The target is a YbjN domain-containing protein from Bacteroidota.

Target sequence: MQPLQTYYDMIDNIIRGFGVDPAACKNAETPGQWNLKKGSAPVWIDVWKLQDQEYGYFQVMAPICQIPVNNQHIFTKDLLEINHSLYGVSFTIFKDWAYLKMIRELDGLDQSEATAMINRIGNYADEYDDKLKQKYGLATAERG

Starting nanobody, numbered sequentially rather than by an antibody scheme: EVQLVESGGGLVQAGGSLRLSCVASGITYDLVYMAWYRQPPGNERDWVATIFSDITKYADSVKGRFTVSRDNAKNTLYLQMNSLEPEDTATYYCWDRFNQIWGQGTLVTVSS

Here is the predicted structure of the unmutated complex.
């Protein structure tokens, strides 16, 4: 595994390649964290290392929507079925929210792989933000 | 609107303990990705601890002495600080990544 700074610089370069200033995407006090948007969809990028270990992780997440009040079993089954068709990314649930998430080891990560995963999460998040809200929330309108 | 309010700071003797709380209010996401930072007097804000899902991480300077935890039923993030040293003197802030917001801070002063 390269030093973490190598991967920080890689992510900064990817963000510059999107035409965005990386400094606008970071909290200066939190190295290894970037906050992007694809359309209206937030995208979180993390580069982090387990304490006292030689390996670290590249992680991309996007918060998608709250779990609907009704038909939760149908909603969760739908997410599992969608996961079958996603490339290297999965829906996950934590408490009352659904997220798209990928995580992999830093070792062997190159810029083209990282770029692809960031774009893929952003594209899926932008697509499914509207689709799931429409299907389970905004399509019924009165749920909020 | 989402708001974060820290509490539990104060004056403590070296070797003592404090527990800080950060209460989140408003319609918001669960406390999935939260962190503690501190700003020593006259210095930049430093990362202290992060809780993300079931994973916790700590700065080397506090590892073994501080513990971050959360109680989602109470929308509260905690920082248990043990074996406090004068170098731990700082204003402590909680931060929520989902909303990208900071609390107003709570001052901890550790006297020798």
């Amino acid at each position: 595994m390269q030093p973490l700074q190598t991967y920080y610089d890689m992510i900064d370069n990817i963000i510059r390649g999107f035409g965005v200033d990386p400094a606008a995407c970071k909290n200066a006090e939190t190295p290894g964290q970037w906050n992007l948007k694809k359309g209206s969809a937030p995208v979180w990028i993390d580069v982090w290392k387990l304490q006292d270990q030689e390996y670290g992780y590249f992680q991309v997440m996007a918060p998608i929507c709250q779990i609907p009040v009704n038909n939760q079993h149908i909603f969760t089954k739908d997410l599992l079925e969608i996961n079958h068709s996603l490339y290297g990314v999965s829906f996950t649930i934590f408490k009352d929210w659904a997220y798209l998430k990928m995580i992999r080891e830093l070792d062997g990560l190159d810029q083209s792989e990282a770029t692809a995963m960031i774009n893929r999460i952003g594209n899926y998040a932008d697509e499914y933000d509207d689709k799931l809200k429409q299907k389970y929330g905004l399509a019924t309108a009165e749920r909020g | 609107e989402v708001q974060l309010v820290e509490s539990g700071g104060g004056l403590v003797q070296a070797g003592g303990s404090l527990r800080l709380s950060c209460v989140a209010s408003g319609i918001t996401y669960d406390l999935v990705y939260m962190a503690w930072y501190r700003q020593p007097p006259g210095n930049e804000r430093d990362w202290v601890a992060t809780i993300f899902s079931d994973i916790t991480k700590y700065a080397d300077s506090v590892k073994g002495r501080f513990t971050v935890s959360r109680d989602n039923a109470k929308n509260t993030l905690y920082l248990q600080m043990n074996s406090l040293e004068p170098e731990d003197t700082a204003t402590y802030y909680c931060w929520d990544r989902f909303n990208q917001i900071w609390g107003q801070g709570t001052l901890v002063t550790v006297s020798s």

All structures and binding outcomes here are computational predictions, not laboratory measurements.

## Step 1: V32L and R97D

The swaps enlarge binder V32 in CDR1 and reverse the charge of R97 in CDR3. Neither residue has assignable contacts, because the starting nanobody has no reliable placement on the target. With V32L and R97D, predicted binding weakens. The placement stays uncertain, so contacts offer no explanation.

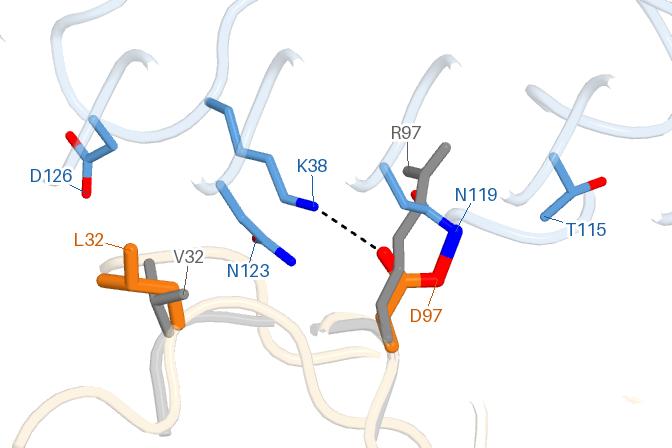
R97D and V32L near target K38, N119 and N123, with the old binder overlaid on the new pose (old side chains gray, new orange, target residues blue). Each close-up shows one of several predicted models, with close polar atoms joined by dashes; some don't hold up in repeat predictions, and the text doesn't count them.

## Step 2: Y33F and Y58H

Binder Y33 in CDR1 loses its hydroxyl and Y58 in CDR2 becomes histidine; neither has known partners. When introduced into this binder, the pair impairs predicted binding. No dependable pose emerges, and both swaps are dropped.

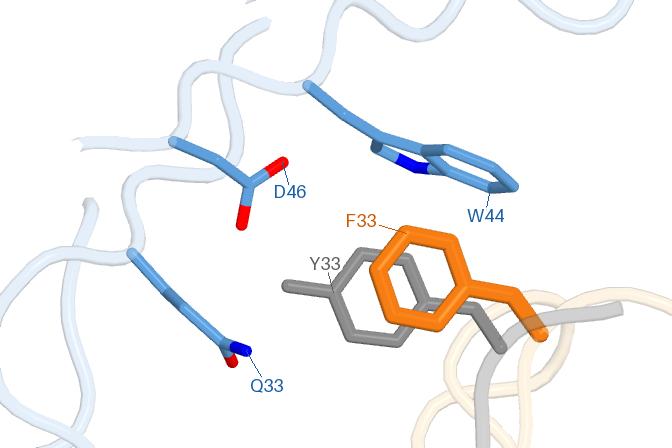
Y33F with target Q33, W44 and D46.

## Step 3: Y29W

Binder Y29 in CDR1, also without defined contacts, takes a larger ring. For the Y29W variant, predicted affinity stays about level with the parent sequence. The complex remains unresolved, and tyrosine stays.

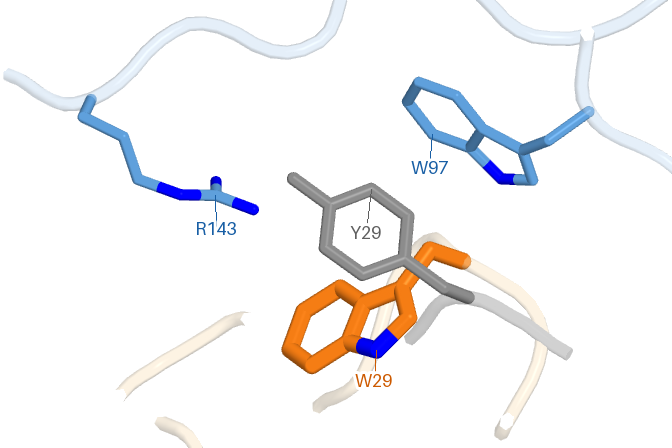
Y29W with target W97 and R143.

## Step 4: Y29V and D30Y

In the still unplaced CDR1, binder Y29 loses its ring and D30 trades its charge for one. With these swaps, modelled binding weakens. There is no trustworthy interface to show why.

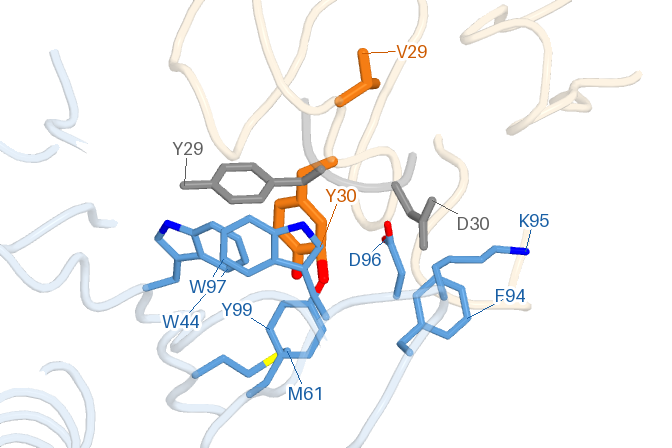
Y29V and D30Y with target W44, F94, D96 and W97.

## Step 5: D30R and R97L

Binder D30 turns positive and R97 turns hydrophobic, again with no established contacts to compare. Introducing the pair impairs predicted binding. The pose is still uncertain, and the starting nanobody remains the parent sequence.

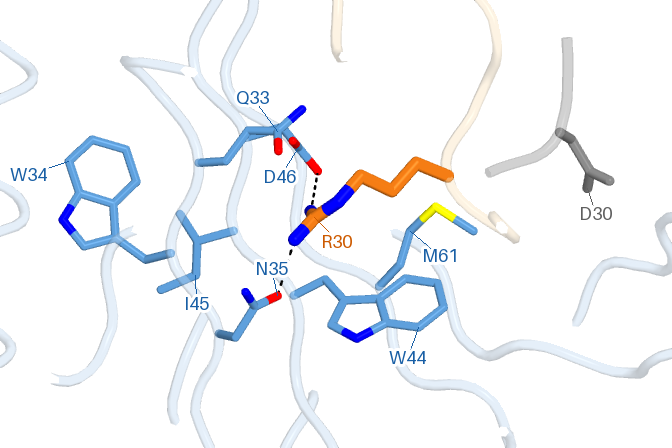
D30R with target Q33, W44 and D46, the old binder overlaid on the new pose.

## Step 6: K57Q and F98Y

Binder K57 in CDR2 loses its charge and F98 in CDR3 gains a hydroxyl; their earlier partners are unknown. For this variant, predicted affinity rises sharply, and both swaps carry forward.

The nanobody now adopts a well-defined pose. Its Q57 hydrogen-bonds to the backbone of target K49 and rests against Q51, while its Y98 lies on target W44 and M61. A neutral amide may suit that target loop better than lysine, but neither swap is tested alone.

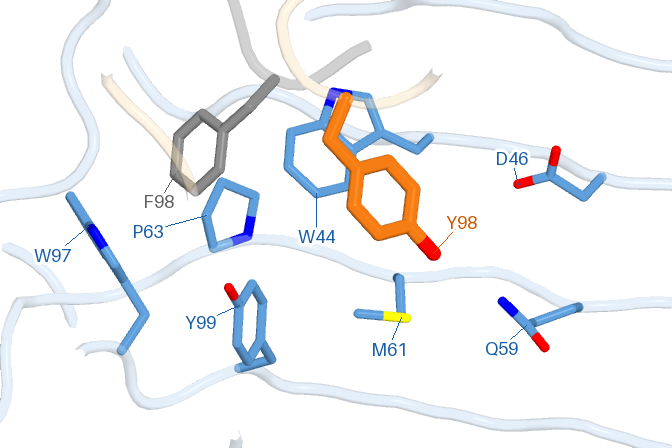
F98Y with target W44, D46 and M61.

## Step 7: V32M

Binder V32, which touches only target F94, becomes methionine. With V32M, predicted binding improves, and the swap is kept. The new side chain reaches target M61 and Y99 as well as F94. Its length and flexibility probably let it fill a hydrophobic patch that valine only borders.

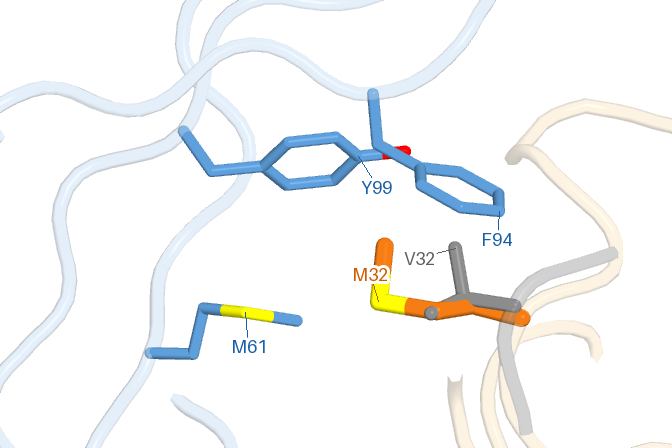
V32M with target M61, F94 and Y99.

## Step 8: Y33L and R97L

Two binder residues become leucine. Y33 only grazes target Q33 and D46. Binder R97 is heavily engaged: it lies against target Q33, hydrogen-bonds to N35 and the backbone of W34 and I45, and forms a salt bridge with D46.

When introduced together, the swaps severely impair predicted binding. The defined pose is lost. Leucine cannot reproduce arginine's polar network, a likely cause, although Y33L may contribute.

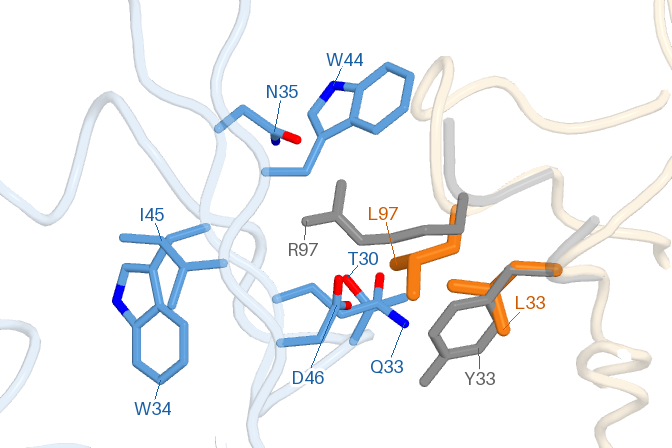
R97L and Y33L overlaid on the earlier pose, with target Q33, N35 and D46.

## Step 9: Y29R and L31E

Both swaps put charges into CDR1. Binder Y29 sits against target W44, P63 and W97, while binder L31 brushes target F94. For this variant, predicted affinity falls far below that of the parent sequence.

Binder R29 finds no stable partner, and E31 only skims target K95. Binder T28 and D30 also lose hydrogen bonds to target W97 and D96, respectively. Removing a ring from this nonpolar patch plausibly unsettles the loop, though the two swaps' effects cannot be separated.

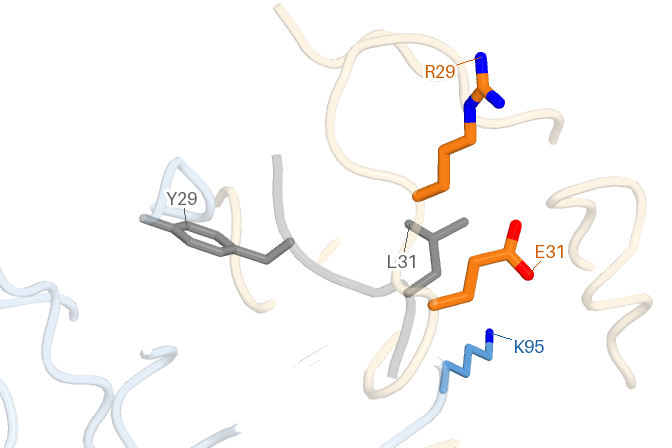
Y29R and L31E with target K95, the old binder overlaid on the new pose.

## Step 10: Y29F and Q57N

Binder Y29, on target W44, P63 and W97, loses its hydroxyl. Binder Q57, which leans on target Q51 and bonds to its backbone, is shortened. With both swaps, predicted binding weakens greatly.

Binder F29 keeps the same partners. N57 bonds to the backbone of target K49 and Q51 but no longer rests against Q51, and binder D30 loses its packing with target W97. These modest shifts do not readily explain so large a drop.

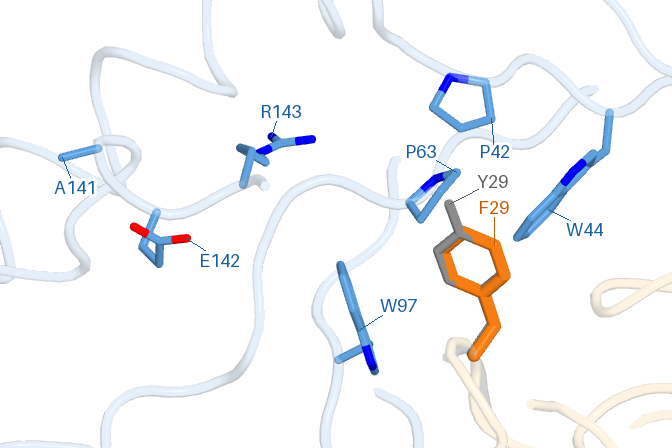
Y29F with target W44, P63 and W97.

## Step 11: R97Y

Tyrosine replaces binder R97, which links target Q33, W34 and N35 with I45 and D46. Introduced alone, R97Y severely impairs predicted binding. The nanobody can no longer be placed reliably, probably because a neutral ring supplies neither the salt bridge nor arginine's spread of hydrogen-bond donors.

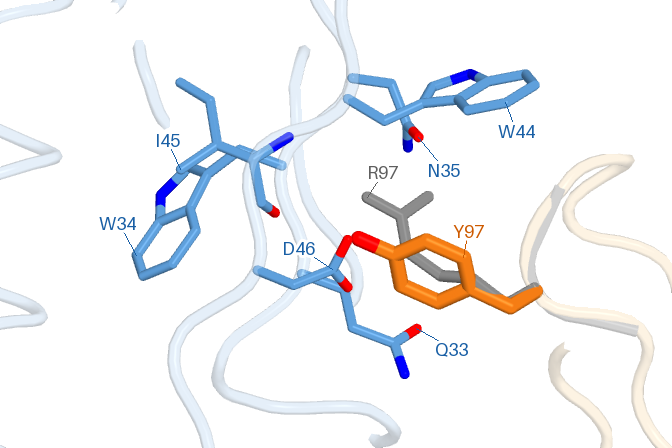
R97Y overlaid on the earlier pose, with target W34, N35, I45 and D46.

## Step 12: R97K

Lysine preserves the positive charge that binder R97 presents to target D46. For the R97K variant, predicted affinity falls steeply. The pose again becomes uncertain. Charge alone seems insufficient: arginine's flat guanidinium can also bond to the backbone of both target strands, a geometry lysine lacks.

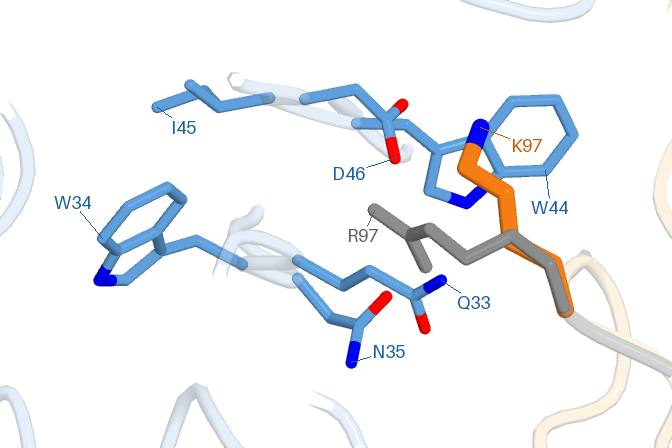
R97K overlaid on the earlier pose, with target W34, N35, I45 and D46.

## Step 13: D30S and Y98Q

Binder D30, swapped for serine, lies along target F94 through W97, close to the like-charged D96. It hydrogen-bonds to target Y99 and the backbone of D96 and W97. Binder Y98, swapped for glutamine, covers target W44 and M61 and bonds to D46. With this pair, modelled binding weakens greatly.

Both new residues bond to target Y99, with serine touching target W97 and glutamine touching W44 and P63. Binder I27, T28 and R70 gain contacts, but T28 loses its bond to target W97, and binder Y29 leaves target W44 and P63. Lost aromatic packing may outweigh any relief of charge repulsion.

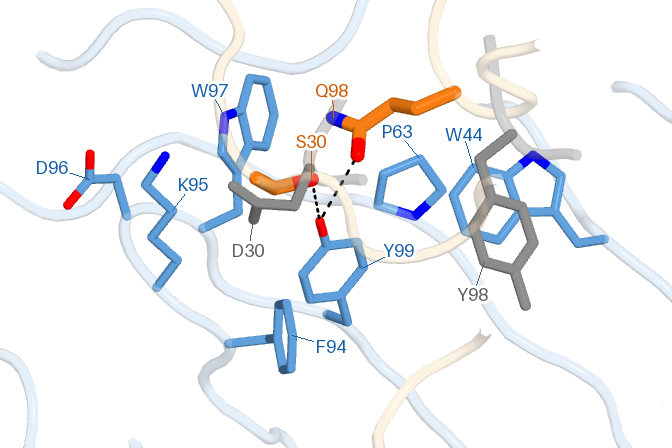
D30S and Y98Q with target W44, P63, W97 and Y99.

## Step 14: W95Y and Y98F

Binder W95 in CDR3, resting on target T30, becomes tyrosine. Binder Y98, on target W44 and M61, reverts to phenylalanine, giving up its bond to target D46. When introduced into this binder, the pair improves predicted binding and joins the parent sequence.

Binder Y95 keeps target T30 and adds a hydrogen bond to N27. Binder F98 retains its packing and bonds through its backbone to target N35. Elsewhere, binder I27, Y29 and F52 gain contact with target W97, Y99 and M61, respectively, while binder T28 and D30 release target W97. The new bonds and broader packing may both help, but neither swap can take sole credit.

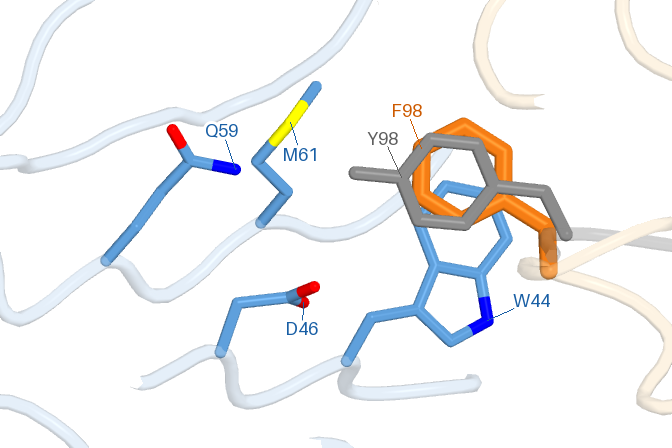
Y98F with target W44, D46, Q59 and M61.

## Step 15: R97N

Asparagine replaces binder R97, still bonded to target W34, N35, I45 and D46. For the R97N variant, predicted affinity falls sharply. No credible pose remains; the neutral amide is presumably too short to span these partners.

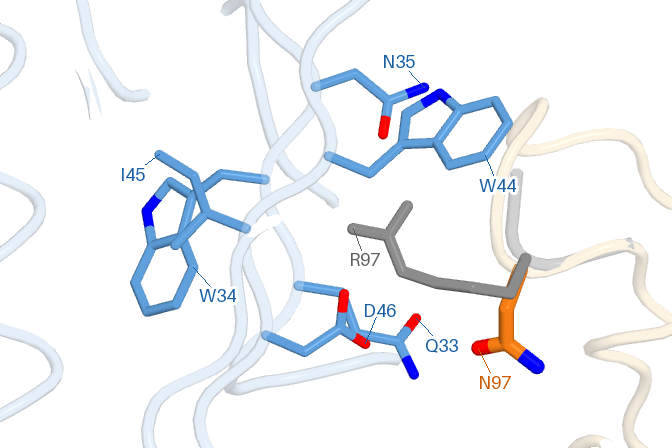
R97N overlaid on the earlier pose, with target W34, N35, I45 and D46.

## Step 16: Y58R and R97G

Binder Y58, whose backbone bonds to target Q51, becomes arginine, while binder R97 loses the side chain that reaches target D46. With these swaps, predicted binding weakens severely. The placement is unreliable. Earlier single swaps suggest that losing R97 is enough to explain this, leaving the effect of Y58R unknown.

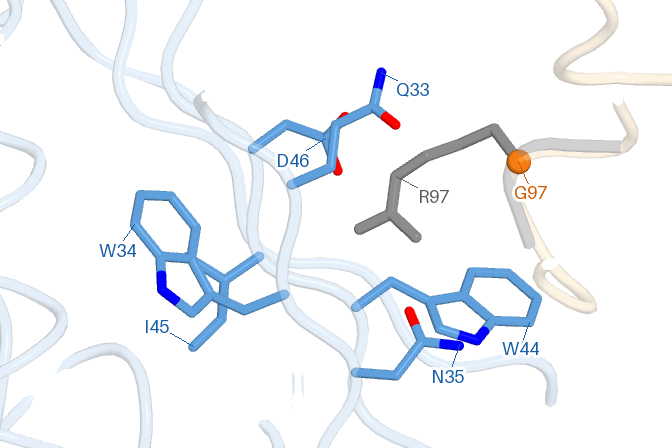
R97G overlaid on the earlier pose, with target Q33, N35 and D46.

## Step 17: Y29F and R97K

Phenylalanine replaces binder Y29 against target W44, P63, W97 and Y99, and lysine replaces binder R97 in the network around target D46. Introducing both impairs predicted binding, so neither is kept.

Unlike in step 12, the lysine variant holds a pose. Binder F29 retains the ring's partners, but K97 makes only a backbone hydrogen bond to target Q33. Binder Y95 gains a bond to target T30, and framework R45 loses its packing on target E29. The missing arginine network is the likeliest cost.

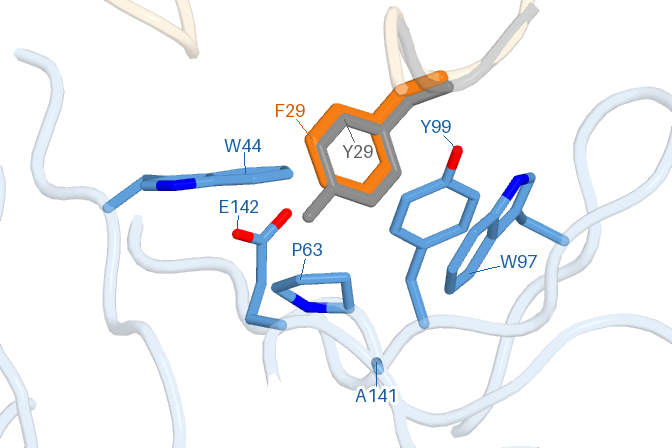
Y29F with target W44, P63, W97 and Y99.

## The resulting design

The best design comes from step 14 and is predicted to bind far better than the start. It carries V32M, K57Q and W95Y, with position 98 back at phenylalanine.

Its sequence: EVQLVESGGGLVQAGGSLRLSCVASGITYDLMYMAWYRQPPGNERDWVATIFSDITQYADSVKGRFTVSRDNAKNTLYLQMNSLEPEDTATYYCYDRFNQIWGQGTLVTVSS

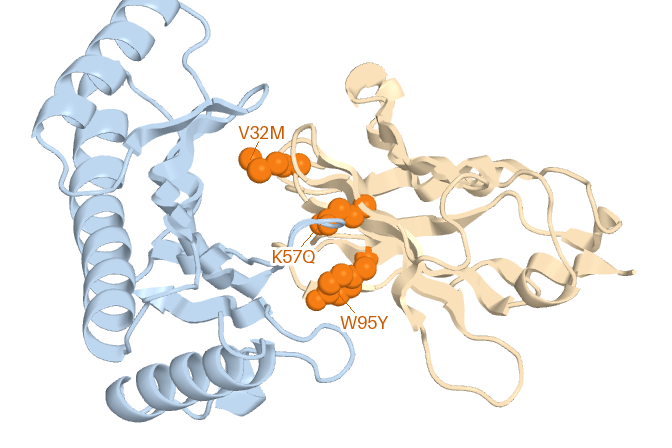
The whole complex, with the target pale blue, the binder pale orange and side chains that differ from the start as orange spheres.

The predictions most clearly favor arginine at binder position 97, pairing with target D46 and bonding to N35 and the backbone of W34 and I45. Every variant replacing it fares worse, even with lysine.

They also favor covering the target's hydrophobic surface (W44, M61, P63, F94, W97 and Y99) with tyrosine at binder position 29, methionine at 32 and an aromatic ring at 98. Around this core, the best design places glutamine at 57 against target Q51 and tyrosine at 95 toward target N27, and keeps aspartate at 30 bonded to the target D96 backbone. Support for those three comes only from paired swaps.

The same caveat applies to the other changes the predictions discourage: charges at binder positions 29 and 31, a shorter amide at 57, and loss of the ring at 98.